Side-chain swaps in a minibinder against a DUF4426 protein

The starting design is a 63-residue minibinder that lays two helices against a DUF4426 domain-containing protein from Aliikangiella. All structures and binding effects described here are computed, and however plausible, none has been measured.

Target sequence: MIGFNSKLFHLSQYSRRFLLIITSIIAAFSFTTSANEHTVGDVTVNYNALSAAMIPAEVASQYGITRSGRTGIVNIAVSKSGEPVIANIFGHGKNLAGQLKELAFKEIKEEKAIYYIATFTFRDGEKLIFDLQVQAEKKGILIPVKFKQQLYTQ

Starting design: EEEEEEEEEEEEKEKQKRAAISFLAQIYANMIYKIAKKGGPNAEEKIEKLIEEFLRAVAKILQ

Predicted structure:
Amino acid sequence: MIGFNSKLFHLSQYSRRFLLIITSIIAAFSFTTSANEHTVGDVTVNYNALSAAMIPAEVASQYGITRSGRTGIVNIAVSKSGEPVIANIFGHGKNLAGQLKELAFKEIKEEKAIYYIATFTFRDGEKLIFDLQVQAEKKGILIPVKFKQQLYTQ
Amino acid sequence: EEEEEEEEEEEEKEKQKRAAISFLAQIYANMIYKIAKKGGPNAEEKIEKLIEEFLRAVAKILQ
Repeated sequence: MIGFNSKLFHLSQYSRRFLLIITSIIAAFSFTTSANEHTVGDVTVNYNALSAAMIPAEVASQYGITRSGRTGIVNIAVSKSGEPVIANIFGHGKNLAGQLKELAFKEIKEEKAIYYIATFTFRDGEKLIFDLQVQAEKKGILIPVKFKQQLYTQ
Repeated sequence: EEEEEEEEEEEEKEKQKRAAISFLAQIYANMIYKIAKKGGPNAEEKIEKLIEEFLRAVAKILQ
């Protein structure tokens, strides 16, 4: 595997800069602790929310996501004993005024990951409350996941 | 008492930024890896544009 990376290093000086930039970004994330993570037994739920405008256009197209500064994404990833698993995800979001944000989660399988994405509309600076129930492997207990997040348009 | 609430809000915002950046990094890195593995005449240009877009997205999250 290291030999393949050495082959990439023999590209132009431009290509080496890309690898250094990518490596630096990955290294910076190595200094962060796991954030927005909830573990019950051997099941871990990772969750986050962000503007859909930050997703690459090709990825948003593949996922069927409207790439808009007013569209938000809730992302959920579930693992069991360190391995990605499928899940049922139920729940909703709302703002502080009680306006409901309906969430229809779409399963997205990648080679080494399984995650769930739901979209909603939001206004700049809106504070959102997400109240979710996660069921690993579509059976067994429902794990509550609650979080608040403020989102901004880009 | 009020200072504790403000500290918790700032810590939570930092966690949310890290979680969003981590997710984006995974998405962009996976796409860059696929393009690099496939290769082709426009691979370097496509990768450069994705790196620039990722860095802009990170900058917006951190501002």

The binder's first helix crosses the target's strands and neighbouring loops, with Phe23 against target Asn48, Leu50, Asn75, Tyr115 and Ile117. Its second helix meets the target's helical residues Phe18, Ile25 and Met54. Each variant is built on the best design so far and compared with it.

The first variant makes the swap Gln16→Asn in the binder's first helix, where glutamine hydrogen-bonds to the backbone of target Lys148 and rests on target Gln149. The predicted effect is positive. Asparagine keeps both contacts and adds a hydrogen bond to target Asn36, while binder Glu12 also reaches the Lys148 backbone. The shorter amide seems well placed to bridge loop and strand, and Asn16 is carried forward.

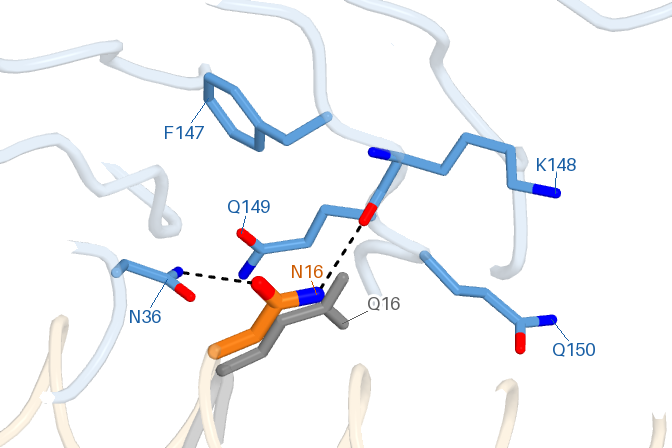
Gln16→Asn near target Asn36, Lys148 and Gln149, with the old side chain in gray, the new one in orange and target residues in blue. Only one of the repeated predictions is pictured each time, with dashes for its possible hydrogen bonds; only those that persist from model to model count as bonds in the text.

The next variant pairs Asn30→Gln in the first helix with Phe54→Val in the second. Asn30 hydrogen-bonds to target Glu110, and Phe54 leans on target Phe29. The modelled interaction is essentially unchanged, and neither swap is kept. Glutamine hydrogen-bonds to target Tyr115 instead, and valine finds no steady partner. One polar contact may simply replace another, with the phenyl ring contributing little.

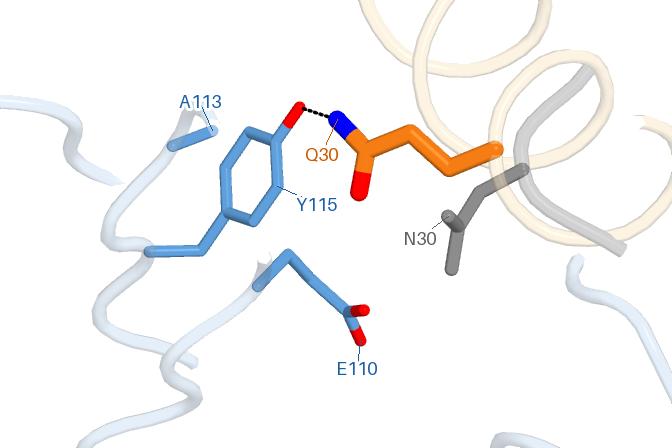
Asn30→Gln beside target Glu110, Ala113 and Tyr115.

Arg18→Lys, Ala20→Leu, Phe23→Trp and Lys60→Glu come together. Arg18 rests on target Ala35, Ala20 grazes the target strand from Asn48 to Leu50, Phe23 sits against target Asn48, Leu50, Asn75 and Tyr115, and Lys60 brushes target Met54 and Gln154. This set is predicted to diminish binding sharply and is dropped. Tryptophan reaches further, to target Ile55 and Ile117, and hydrogen-bonds to Asn75, while leucine presses on Asn48 and Leu50. Extra contact need not mean better fit: two enlarged side chains may crowd this patch, though no single swap can be blamed.

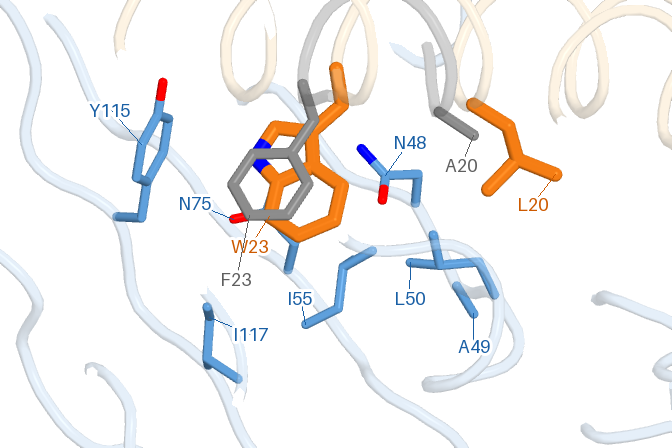
Phe23→Trp and Ala20→Leu among target Asn48, Leu50, Ile55, Asn75, Tyr115 and Ile117.

Ala19→Ser adds a hydroxyl to a first-helix residue lying against the target loop at Ala35 and Asn36. Expected affinity stays about level, so alanine remains. Serine hydrogen-bonds to the loop's backbone, but that gain may only repay the cost of taking the hydroxyl out of water.

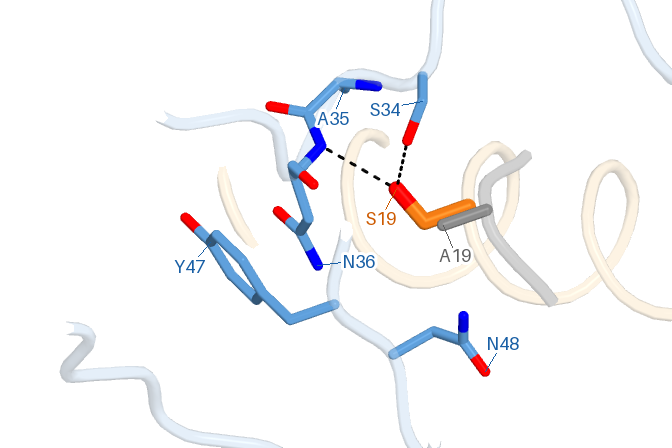
Ala19→Ser next to target Ala35, Asn36 and Tyr47.

Another variant combines Glu12→Asp, Arg18→Val, Phe23→Val and Lys60→His. Glu12 holds the backbone of target Lys148, Arg18 touches target Ala35, Phe23 covers the strand patch around target Leu50, and Lys60 skims target Met54 and Gln154. The modelled interaction gets much weaker, and the set is discarded. Val18 and His60 both contact the target, but Asp12 loses Lys148, and Val23 retains only target Asn75. Removing the ring probably leaves the patch underfilled, and the lost hydrogen bond may add to the cost.

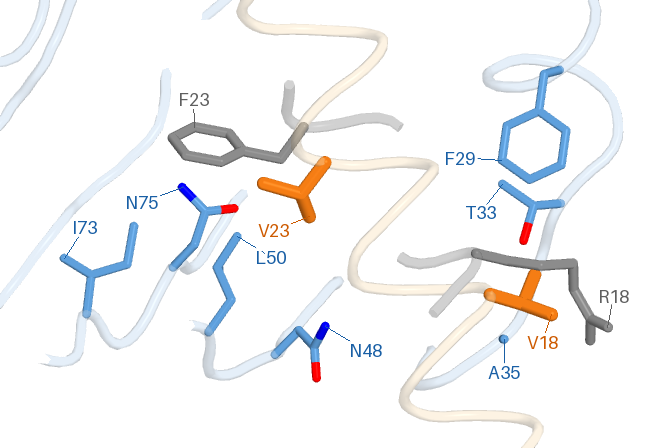
Phe23→Val and Arg18→Val with target Ala35, Asn48, Leu50 and Asn75.

Arg18→Leu, made alone, replaces the charged side chain that lies on target Ala35. The predicted effect is neutral, and the swap is not retained. Leucine only skims target Phe29, Thr33 and Ala35, suggesting that this position needs no positive charge and offers little surface to bury.

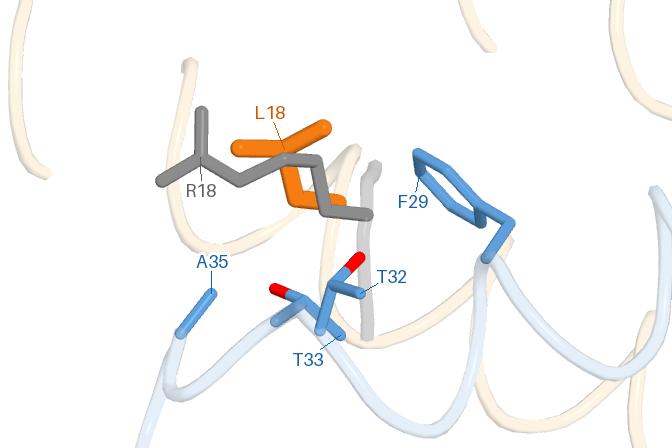
Arg18→Leu near target Phe29, Thr33 and Ala35.

In the second helix, Glu48→Arg reverses the charge of a residue that has no steady target contact in the best design so far. Predicted binding hardly moves, and glutamate stays. Arginine finds no lasting partner either, which likely explains the indifference.

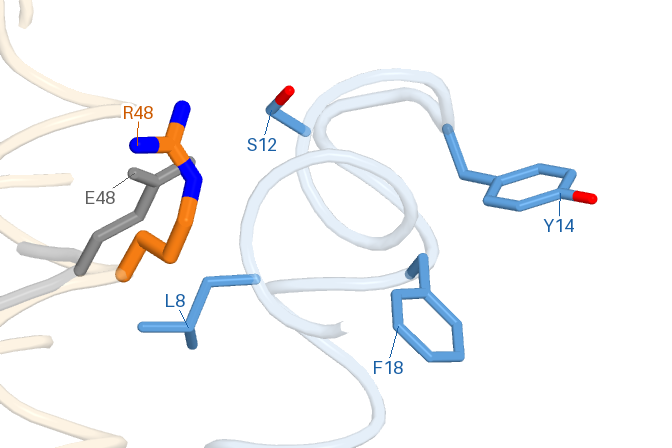
Glu48→Arg with target Tyr14 and Phe18.

Ala25→Ile enlarges a first-helix residue that touches target Phe29. No real change in affinity is expected, so the swap is set aside. Isoleucine adds contacts with target Ile25 and Ile26, but binder Gln26 loses its hydrogen bond to target Tyr115 and binder Ile27 leaves target Tyr63. The gains and losses may cancel.

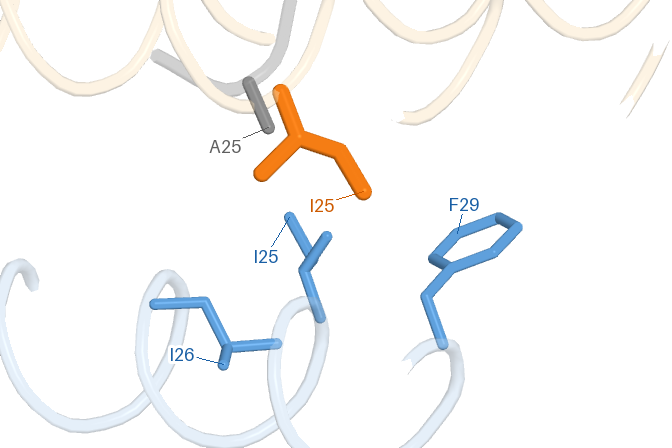
Binder Ala25→Ile facing target Ile25, Ile26 and Phe29.

Ala20→Asn arrives with Glu44→Pro. Ala20 only just reaches target Asn48, Ala49 and Leu50, and Glu44, in the second helix, has no steady target contact. The pair is predicted to boost binding, and both swaps join the best design so far. Asn20 hydrogen-bonds to target Asn48 and the backbone of Ala49 while resting on Leu50. A small amide suits a strand with available polar groups, making it the likelier contributor. Pro44 stays clear of the target, but an effect on the binder's own fold cannot be excluded.

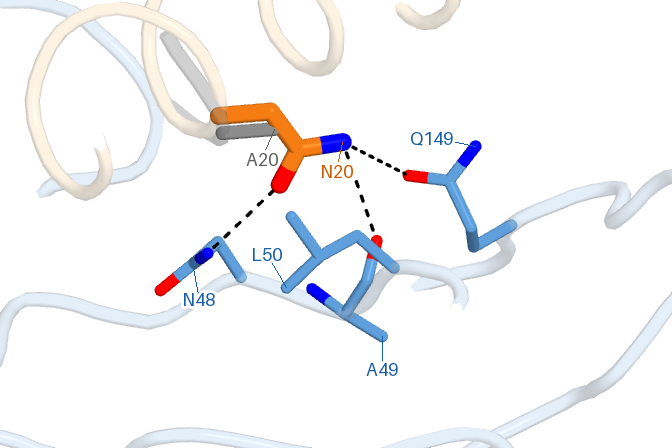
Ala20→Asn beside target Asn48, Ala49, Leu50 and Gln149.

The following variant carries Gln26→Phe, Met31→Tyr, Ile32→Tyr and Glu48→Leu. Gln26 touches target Phe29 and hydrogen-bonds to target Tyr115, Met31 lies on target Pro56, Glu58 and Val59, Ile32 grazes target Ile22, and Glu48 lacks a partner. The modelled interaction is about as strong as before, and none is adopted. The binder shifts, with Phe26 on target Ala113 and Tyr115, Tyr31 hydrogen-bonded to target Glu58, and Tyr32 on target Phe18. The added rings appear to rearrange the interface without improving its fit.

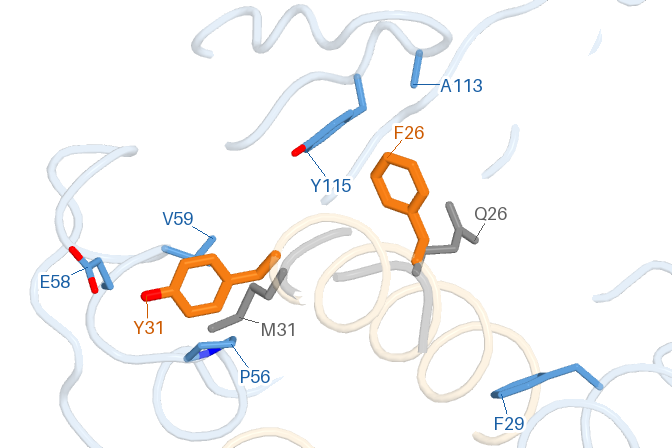
Met31→Tyr and Gln26→Phe with target Pro56, Glu58, Val59, Ala113 and Tyr115.

Ala19→Leu puts a branched hydrocarbon where alanine sits against target Asn36. The predicted effect is strongly negative, and alanine is retained. Leucine contacts target Tyr47 instead, binder Asn16 loses its hydrogen bond to Asn36, and binder Ile27 parts from target Tyr63 and Tyr115. Since serine is tolerated here, size is the probable cause, with leucine disturbing how the helix seats against the loop.

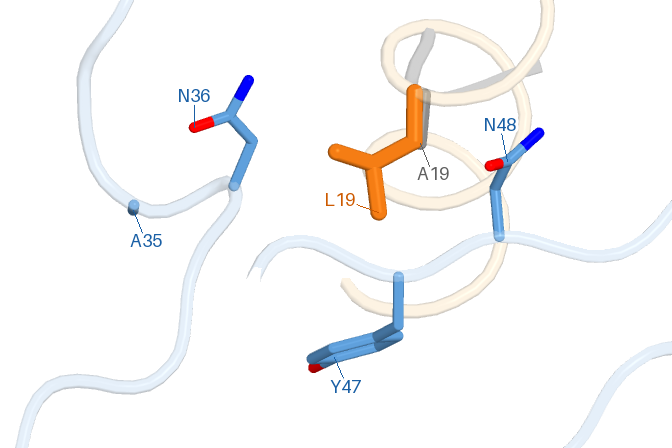
Ala19→Leu near target Ala35, Asn36, Tyr47 and Asn48.

Lys15→Arg exchanges one positive side chain for another at a first-helix position that brushes target Ala35 and Asn36. Computed affinity is much the same, and the swap is not taken up here. Arginine touches the same loop just as lightly, apparently with nothing further to grip.

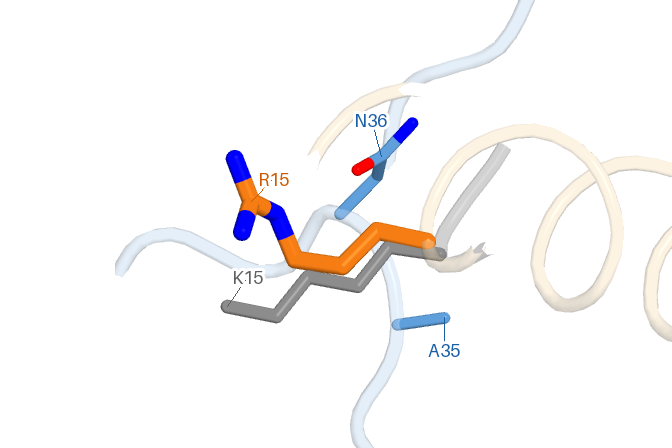
Lys15→Arg alongside target Ala35 and Asn36.

Phe23→Leu is tested with Phe54→Met. Phe23 now contacts target Asn48, Leu50, Ile55, Ile73, Asn75 and Tyr115, while Phe54 rests on target Ile25. These swaps are expected to reduce affinity and are left behind. Leucine keeps only Asn48 and Asn75, and methionine scarcely reaches Ile25. Because an earlier variant gives up Phe54 without penalty, the lost hydrophobic contacts at position 23 are the more likely cause.

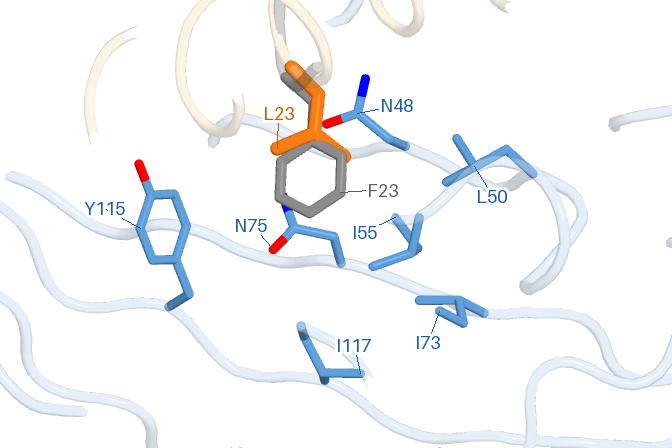
Phe23→Leu among target Asn48, Leu50, Ile55, Ile73, Asn75 and Tyr115.

Arg18→Gln, Ser22→Val, Gln26→Asp and Phe54→Asp form the next set. On the target, Arg18 touches Ala35, Ser22 touches Thr32, Gln26 meets Phe29 and Tyr115, and Phe54 meets Ile25. The predicted effect is negligible, and the best design so far stands. The binder settles differently: Gln18 reaches target Phe29, Asp26 preserves the Tyr115 hydrogen bond, and Val22 and Asp54 have no steady contact. These positions seem permissive, although the shift may mask offsetting effects.

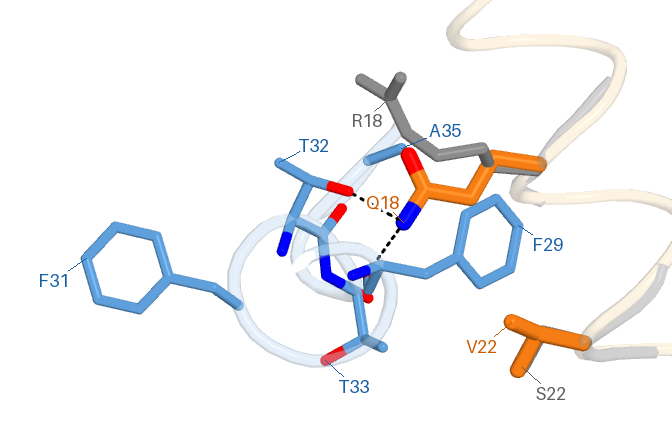
Arg18→Gln and Ser22→Val near target Phe29, Thr32 and Ala35.

Ser22→Asn lengthens the small polar residue lying on target Thr32. The modelled interaction gets neither stronger nor weaker to any clear degree, so serine stays. Asparagine merely grazes target Thr32 and Ala35, apparently finding no hydrogen-bond partner for its amide.

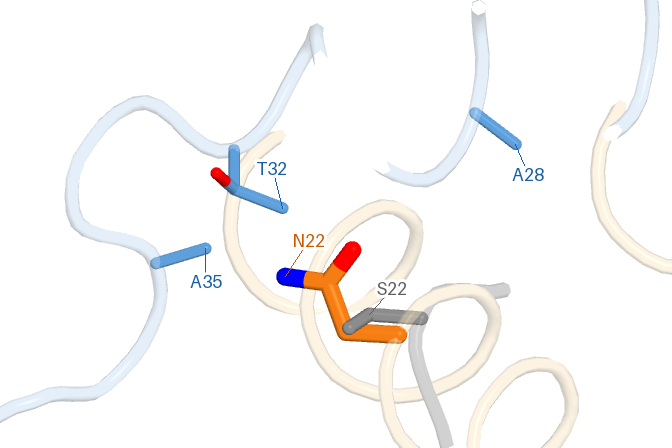
Ser22→Asn with target Ala28, Thr32 and Ala35.

A further variant brings together Lys15→Arg, Gln26→Glu, Met31→Ala and, in the second helix, Glu53→Asp. Lys15 skims target Ala35 and Asn36, Gln26 contacts target Phe29 and Tyr115, Met31 covers target Pro56, Glu58 and Val59, and Glu53 has no steady partner. The combination is expected to enhance affinity, and all four swaps are kept. Arg15 and Glu26 repeat the old contacts, Asp53 remains free, and Ala31 only brushes Val59. Elsewhere, binder Tyr28 hydrogen-bonds to the backbone of target Met54, and binder Leu50 and Ala57 meet target Pro56 and Met54, respectively. Trimming methionine may let the helices settle closer, or glutamate may accept the Tyr115 hydrogen bond better. Only Arg15 has been tried alone, without evident effect, so the credit cannot be assigned.

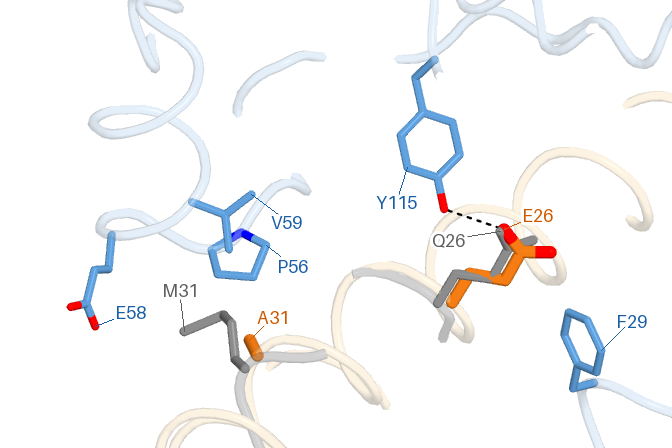
Gln26→Glu and Met31→Ala with target Phe29, Pro56, Glu58, Val59 and Tyr115.

This last variant is the best overall, with a confidently modelled interface and predicted binding far stronger than at the start. It carries Lys15→Arg, Gln16→Asn, Ala20→Asn, Gln26→Glu, Met31→Ala, Glu44→Pro and Glu53→Asp.

Final design: EEEEEEEEEEEEKERNKRANISFLAEIYANAIYKIAKKGGPNAPEKIEKLIEDFLRAVAKILQ

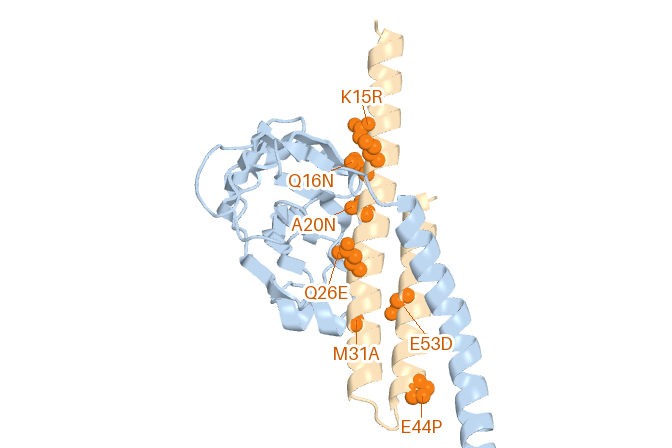
The whole final complex, with the target in pale blue, the binder in pale orange and side chains that differ from the start as orange spheres.

The predictions favor an interface centred on the binder's first helix. Phenylalanine at position 23 appears to fit the patch formed by target Asn48, Leu50, Ile73, Asn75 and Tyr115, since every variant with a larger or smaller residue there fares worse, although each includes other swaps. Short amides suit positions 16 and 20, where they hydrogen-bond to target Asn36, Asn48 and the strand backbone. Position 19 needs a small side chain such as alanine or serine.

Around this centre, the favored design has Glu26 hydrogen-bonded to target Tyr115, and Asn30 and Lys34 paired with target Glu110. Binder Leu24, Ile27 and Tyr28 cover the hydrophobic stretch from target Leu50 to Tyr63, though these and Lys34 are never varied. Binder positions 15, 18, 22, 31, 48 and 54 look tolerant, and extra hydrophobic bulk at 25, or at 26, 31 and 32 together, brings no predicted gain. The changes to avoid are bulk at position 19 and, most likely, replacement of the phenyl ring at position 23.